# Tuning a minibinder against ArsC1

The starting design is an 86-residue helical minibinder modelled against the arsenate-mycothiol transferase ArsC1 of Corynebacterium glutamicum. It meets the target mainly through helix 3, the following loop and the start of helix 4.

Target sequence: MNNQPSVLFVCVGNGGKSQMAAALAKKHAGDALKVYSAGTKPGTKLNQQSLDSIAEVGADMSQGFPKGIDQELIKRVDRVVILGAEAQLEMPIDANGILQRWVTDEPSERGIEGMERMRLVRDDIDARVQNLVAELTQNA

Starting binder: MSLLELFEKVKEETLEEYEKAKKEGKIPKEIKRPFEGLEMYVKEKLEKGENPSKENLLDYLWNELSDKYGSNYYVLKEIFEELRKR

In silico complex, binder last:
């Protein structure tokens, strides 16, 4: 009976990876998903490389802003996804959703930097987002 | 100040603050090749005849390092607060 499943994407700063994932999820799912993002240690502004890389593929994160985890929202969402190996998050004991972690690609480990790095990070996230969207919306 | 001179100044100041924090044991994860992305950005700006400010260079560097090294978030925040004052 959940016609619109919900997902919260979390990274450290909520200026990059989690905003990218949210924008990509909105692109693929439209109104089929309620999509949120947050950071465990939110920054103050969006990452410009992330903004640019997302715009290249027809998504948009320009209206986002870094924000902390809403403690009531995290209890209600169907899925919480941590992006990267470094953000630390424990689900509230009374949360109803599933927690998972995507240890996303880090191209700088093989010498790839700049916008090329960010595009590869974007593409890795996008593949994972497409799978998640298919999973969540098939159950609607 | 030319963009190349500004780039070299930003590199020098960033290394000073990073090495200071490293000597104090404040760096959870060692940062490798911190300026390669910024160098690419500066080269692109030179080719286009653009003249980014020190703040633009620091924002670029902050975005890249904080994304790559989330474990270092708080020490990087302190470093960049000092860099923006200089």
């Amino acid at each position: 009976m959940n016609n619109q499943p919900s997902v919260l994407f979390v990274c450290v700063g909520n200026g990059g990876k989690s905003q990218m994932a949210a924008a990509l999820a909105k692109k693929h799912a439209g109104d089929a998903l309620k999509v949120y993002s947050a950071g465990t240690k939110p920054g103050t502004k969006l990452n410009q490389q992330s903004l640019d890389s997302i715009a290249e593929v027809g998504a948009d994160m320009s209206q986002g802003f870094p924000k902390g985890i809403d403690q009531e929202l995290i209890k209600r969402v169907d899925r919480v996804v941590i992006l990267g190996a470094e953000a630390q998050l424990e689900m509230p004991i009374d949360a109803n959703g599933i927690l998972q972690r995507w240890v996303t690609d880090e191209p700088s480990e093989r010498g790839i930097e700049g916008m090329e790095r960010m595009r590869l990070v974007r593409d890795d996230i996008d593949a994972r987002v497409q799978n998640l969207v298919a999973e969540l919306t098939q159950n609607a | 100040m030319s963009l190349l001179e500004l780039f070299e100044k930003v590199k020098e100041e960033t290394l000073e603050e990073y090495e200071k924090a490293k000597k104090e044991g404040k760096i959870p994860k060692e940062i490798k090749r911190p300026f390669e992305g910024l160098e690419m950005y500066v080269k692109e700006k030179l080719e286009k005849g653009e003249n980014p400010s020190k703040e633009n260079l620091l924002d670029y560097l902050w975005n890249e390092l904080s994304d790559k090294y989330g474990s270092n978030y708080y020490v990087l925040k302190e470093i960049f607060e000092e860099l923006r004052k200089r």

On binder helix 3, D59, D67 and K68 form salt bridges with target K45, R117 and E113, respectively, while Y60 and N63 hydrogen-bond to target Q49 and N47. Binder Y73 and Y74 rest against the target loop carrying K41. All structures and effects on binding described here are computed estimates, not experimental measurements.

Each mutant is made from, and compared with, the parent sequence, meaning the best design up to that point.

## Y60N and Y69V

What happens when two tyrosines become smaller residues? The pair is predicted to destabilize the complex severely. Binder Y60, on helix 3, hydrogen-bonds to target Q49, whereas loop residue Y69 only grazes target E86. Asparagine may be too short to replace Y60, but the mutant has no reliable pose to confirm this.

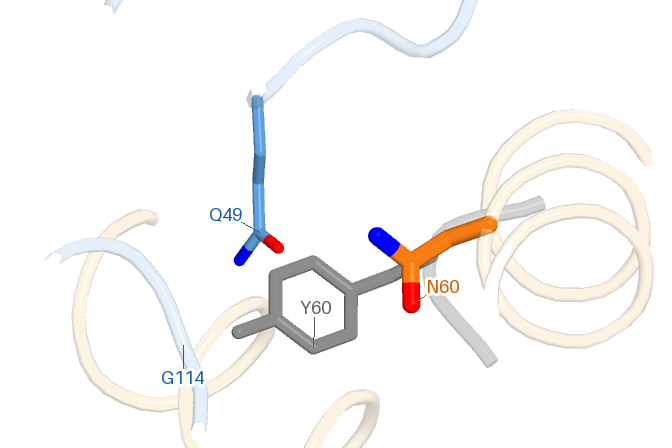
Binder change Y60N near target Q49 and G114, with the old side chain gray, the new one orange and target residues blue. In every panel, a dashed line is a polar contact in that particular model; only those that persist from model to model count as bonds in the text.

## E36A

How does alanine fare in place of this helix 2 glutamate? It is predicted to stabilize the complex, and the mutant becomes the parent sequence. Binder E36 presses a negative charge against target E113. Alanine keeps the contact without the charge, which probably relieves repulsion.

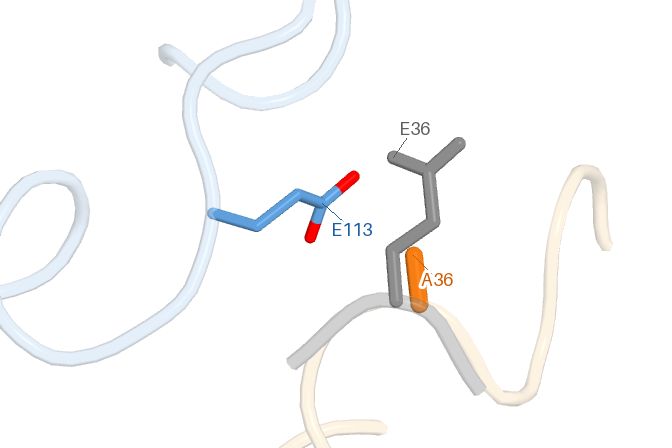
Binder change E36A beside target E113.

## R33G, Y60Q, N63Q and Y73D

What do these scattered changes do together? Strong destabilization is predicted, with no dependable placement of the binder. In the parent sequence, loop residue R33 pairs with target E113, Y60 and N63 hold target Q49 and N47, and Y73 covers target V12 and G13. No single change can take the blame.

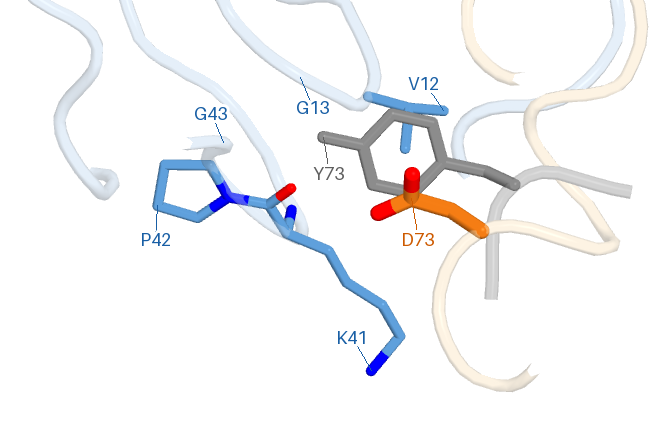
Binder change Y73D among target V12, G13 and K41 to G43.

## M40Y, Y60H, D67R and Y74Q

How does a set that reverses the charge at 67 fare? It is predicted to destabilize the complex greatly, leaving the pose uncertain. Binder M40, Y60 and Y74 normally lie against target E113, Q49 and K41. Binder D67 pairs with target R117, so arginine there plausibly turns attraction into repulsion.

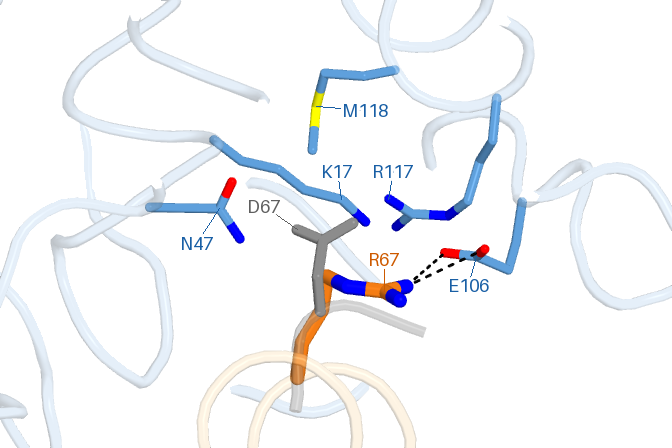
Binder change D67R near target K17, E106 and R117.

## R33T, Y60S, K68L and S71N

What if two positive charges go, along with two hydrogen-bonding side chains? The modelled complex is far less stable and lacks a well-defined pose. Binder R33 and K68 both form salt bridges with target E113, which threonine and leucine cannot do. The bonds from binder Y60 and S71 to target Q49 and E86 are also at stake.

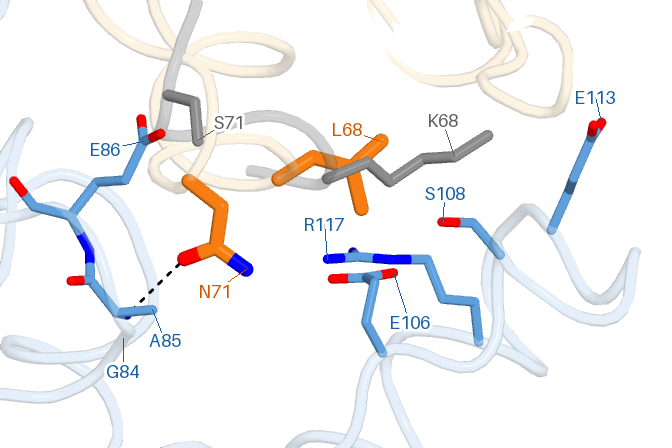
Binder changes K68L and S71N near target E86, S108, E113 and R117.

## N63L, E64N, K68N and N72I

What follows from these changes in and just beyond helix 3? A large loss of stability is predicted, and the binder's position becomes doubtful. Neutralizing binder E64 should ease repulsion from target E113, but K68N removes a positive partner for that same residue. Binder N63 normally sits against target N47, while N72 has no consistent contact.

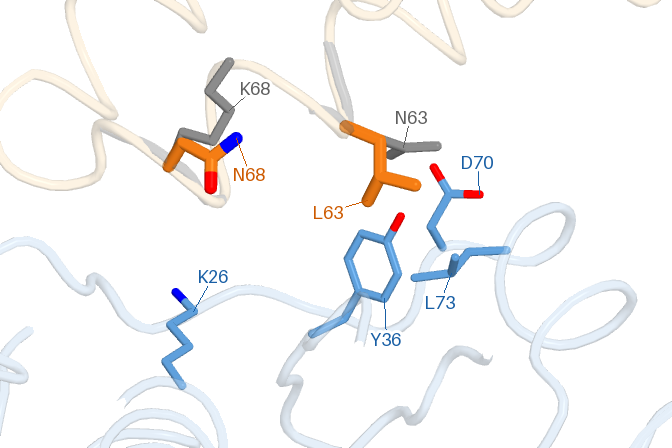
Binder changes N63L and K68N near target K26, Y36, D70 and L73, with the old binder overlaid on the new pose.

## Y60Q, E64R, S71K and Y74Q

How does adding positive charge while replacing two tyrosines play out? It is predicted to destabilize the complex sharply. Binder positions 64 and 71 face target E113 and E86, so basic residues look reasonable, yet no convincing pose emerges. Losing the rings that meet target Q49 and K41 may outweigh any benefit.

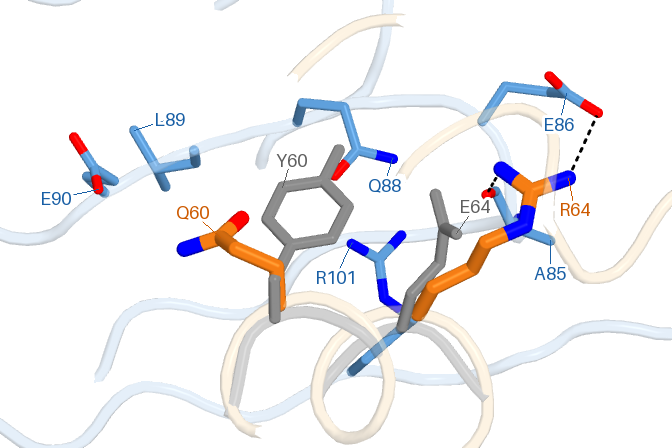
Binder changes E64R and Y60Q near target E86, Q88, E90 and R101, with the old binder overlaid on the new pose.

## D67K

What does a charge reversal at 67 do alone? It is predicted to destabilize the complex severely, with no trustworthy pose. Binder D67 lies near both target E106 and target R117. The result suggests that its salt bridge to the arginine matters more than any repulsion from the glutamate.

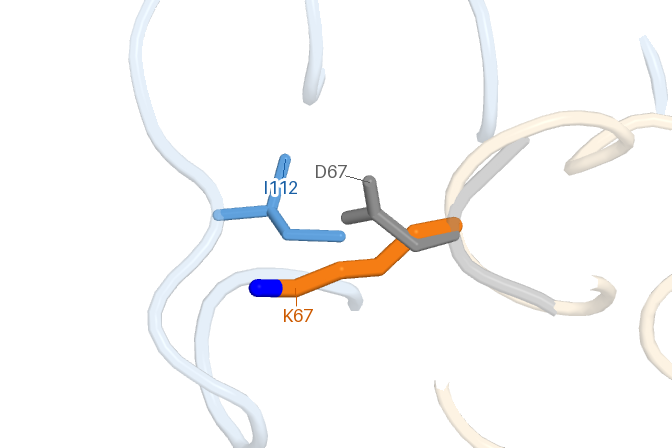
Binder change D67K near target I112, with the old binder overlaid on the new pose.

## R33S and Y73Q

What comes of smaller polar residues at 33 and 73? Together they are predicted to stabilize the complex, and both enter the parent sequence. Binder S33 gives up arginine's links to target S108 and E113. Binder Q73 keeps contact with target V12, trades G13 and G43 for K41 and Q88, and hydrogen-bonds to target T40 and the Q88 backbone.

The binder also shifts: its D59 gains a hydrogen bond to target T44, while its N63 loses the one to target N47. The benefit could come from either change or from this resettling.

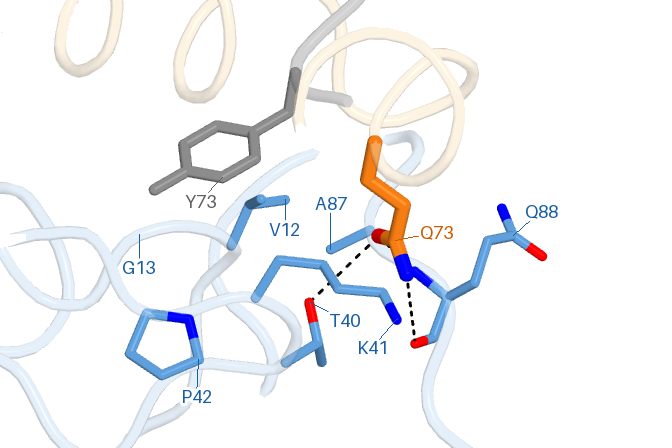
Binder change Y73Q among target V12, T40, K41 and Q88.

## E64D, G70E, S71G and Y74D

How does the complex respond to more acid around the loop after helix 3? These changes are predicted to stabilize it greatly, and all are carried forward. Binder G70 offers only a backbone bond to target E86. Its replacement, E70, lies against target V12 and E86, hydrogen-bonds to the V12 backbone and forms a salt bridge with target K17. Binder D74 keeps tyrosine's contact with target K41 and adds a salt bridge.

Meanwhile, binder G71 loses serine's bonds to target E86, and D64 remains near target E113. In the shifted pose, binder D59 pairs with target K45 and the D67 backbone bonds to target K17. Matching target lysines with acids is a likely source of the gain, although no change is isolated.

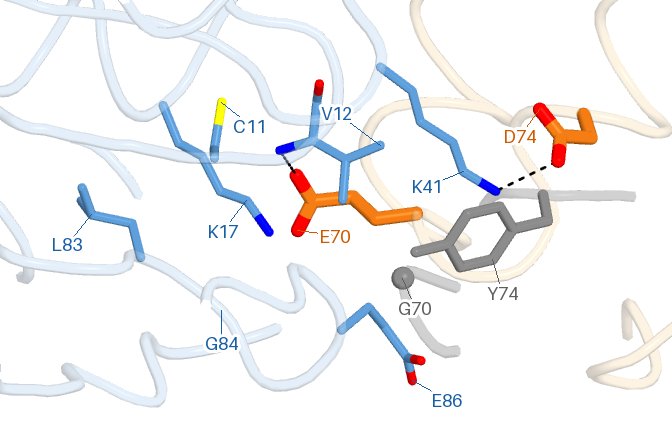
Binder changes G70E and Y74D near target V12, K17, K41 and E86.

## K9E, I27V, L61M and Q73Y

What if tyrosine returns to 73, alongside changes away from the interface? Predicted stability is essentially unchanged, so the parent sequence stays. Binder Y73 retains glutamine's contacts with target V12 and K41 and adds G13 and G43. Binder K77, however, loses its bond to the target P42 backbone, perhaps offsetting that addition.

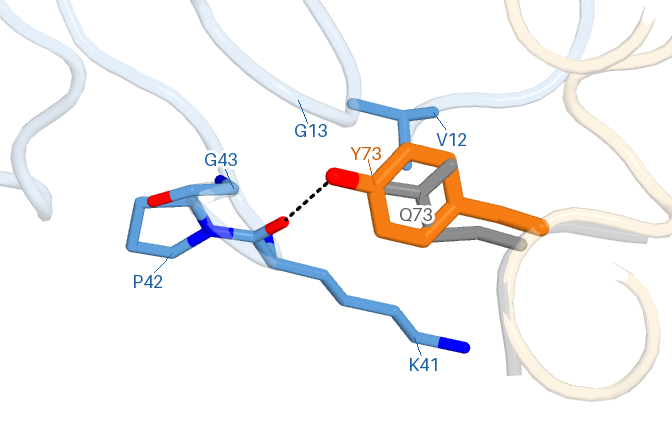
Binder change Q73Y beside target V12, G13, K41 and G43.

## A36Y, Y60N, N63Y and E70Y

What is the effect of redistributing tyrosines across the interface? The complex is expected to be much less stable, and its arrangement is unresolved. Binder E70 loses the charge that pairs with target K17, and Y60 loses the ring that meets target Q49. Added bulk at 36 and 63 may also crowd target E113 and N47.

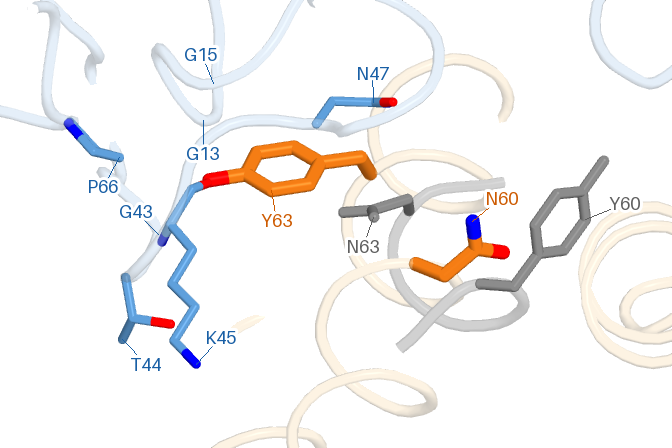
Binder changes N63Y and Y60N near target G13, G15, K45 and N47.

## A36K, M40S, N63Y and E70M

How does N63Y fare in a set that retains Y60? This mutant is predicted to destabilize the complex strongly. The binder shifts, with Y63 spreading over target G13, G15, K45 and N47. Binder K36 still touches target E113, but S40 hardly does. Binder M70 rests on target A85 without glutamate's bridge to K17, and binder D59 loses its bridge to target K45. The new packing apparently cannot make up for these losses.

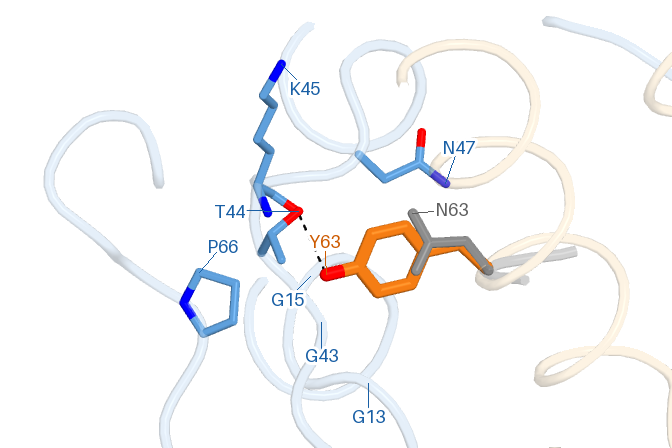
Binder change N63Y near target G13, G15, K45 and N47, with the old binder overlaid on the new pose.

## V10L and K68D

What happens when 68 turns acidic, together with a conservative helix 1 change? Heavy destabilization is predicted, without a credible pose. Binder V10 has no regular target contact, making K68D the likelier cause: it replaces a salt bridge to target E113 with a like charge.

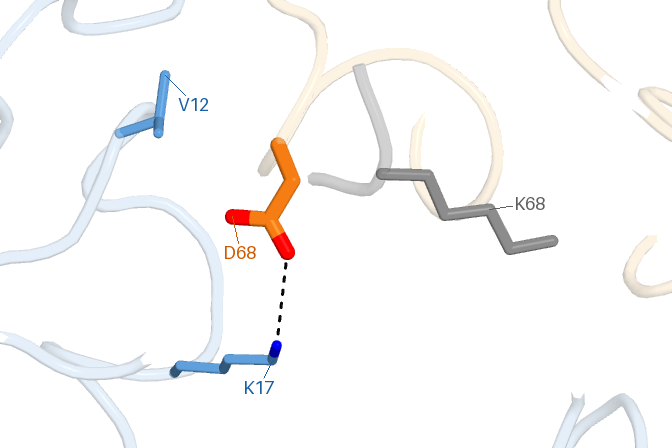
Binder change K68D near target V12 and K17, with the old binder overlaid on the new pose.

## K29S, D59Y, Q73Y and K77F

What does a more aromatic, less charged surface do? It is predicted to destabilize the complex by a wide margin. Binder Y59 touches target K45 and bonds to the L46 backbone, but forfeits aspartate's salt bridge. Binder F77 loses the bond to target P42, S29 loses a faint contact with target E86, and D67 no longer bonds to target K17. Since Q73Y is tolerated in an earlier mutant, the other changes are more suspect.

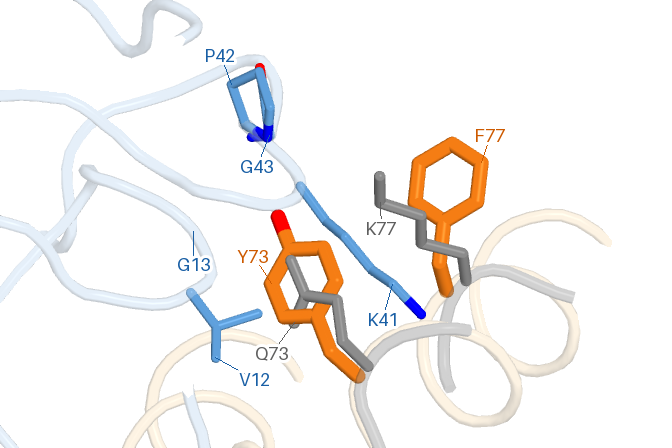
Binder changes Q73Y and K77F near target V12, G13 and K41 to G43.

## G37A, N63L, D64N and K68D

How does K68D fare when the nearby acid at 64 is neutralized? With G37A and N63L also present, the computed complex is far less stable and has no settled pose. Binder positions 37, 64 and 68 all lie near target E113, and losing the lysine's bridge may be explanation enough. N63L could also disturb the contact with target N47.

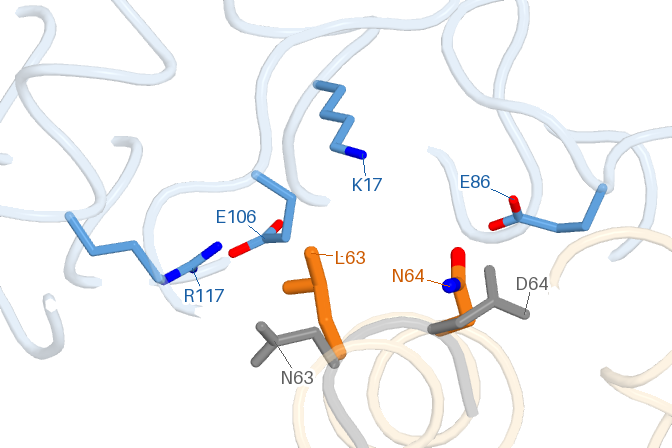
Binder changes N63L and D64N near target K17, E86, E106 and R117, with the old binder overlaid on the new pose.

## K68S

What about a small, neutral residue at 68? Serine alone is predicted to destabilize the complex severely, leaving no reliable pose. It lacks both lysine's charge for target E113 and its reach to target S108 and R117. Removing those contacts therefore seems costly even without adding repulsion.

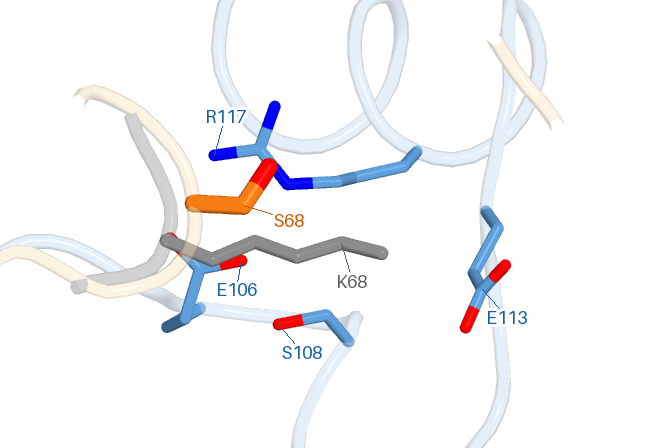
Binder change K68S near target E106, S108, E113 and R117.

## A36G, W62F, N63D and Q73Y

What results from a set that places an acid at 63? It is predicted to destabilize the complex slightly, and is not kept. Binder D63 preserves asparagine's contacts with target N47 and pairs with target K45, but binder D59 loses its own bridge to that lysine. Likewise, binder Y73 bonds to target G43 while K77 lets go of target P42. Binder G36 only brushes target E113, and position 62 makes no lasting contact either way. These trades do not clearly explain the small decline.

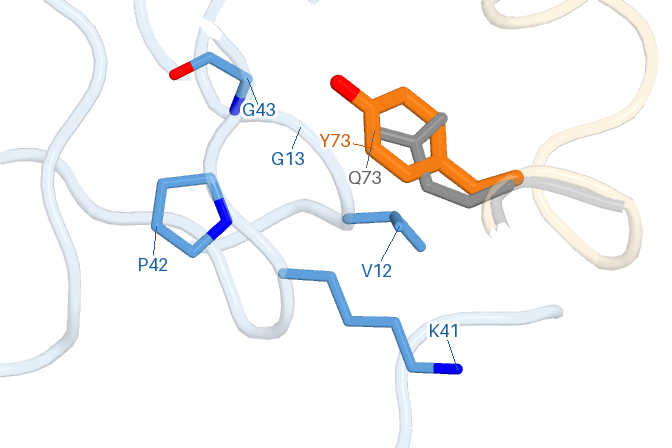
Binder change Q73Y near target V12, G13 and K41 to G43.

## The resulting design and what ArsC1 favors

The best design overall carries R33S, E36A, E64D, G70E, S71G, Y73Q and Y74D. Its interface is modelled with confidence, and its complex is predicted to be far more stable than that of the starting design.

Final binder: MSLLELFEKVKEETLEEYEKAKKEGKIPKEIKSPFAGLEMYVKEKLEKGENPSKENLLDYLWNDLSDKYEGNQDVLKEIFEELRKR

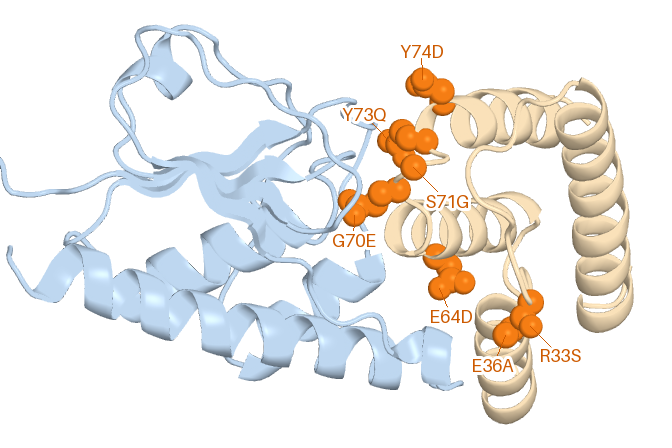
The whole final complex, with the target pale blue, the binder pale orange and side chains that differ from the start as orange spheres.

The predictions favor a binder that matches this target's charges site by site. Single changes give the clearest evidence: keep aspartate at binder 67 for target R117, keep a long, positive lysine at 68 for target S108, E113 and R117, and prefer alanine to glutamate at 36, beside target E113.

Combined changes support acids at binder 59, 70 and 74, facing target K45, K17 and K41. They also favor tyrosine at 60 for target Q49, although it is never changed alone. Binder 63 appears to suit a compact polar residue against target N47, while 73 accepts glutamine or tyrosine against target V12 and K41.

The models argue against reversing the charge at binder 67, shortening or neutralizing K68, and trading the salt bridges to target lysines for bulky, uncharged side chains.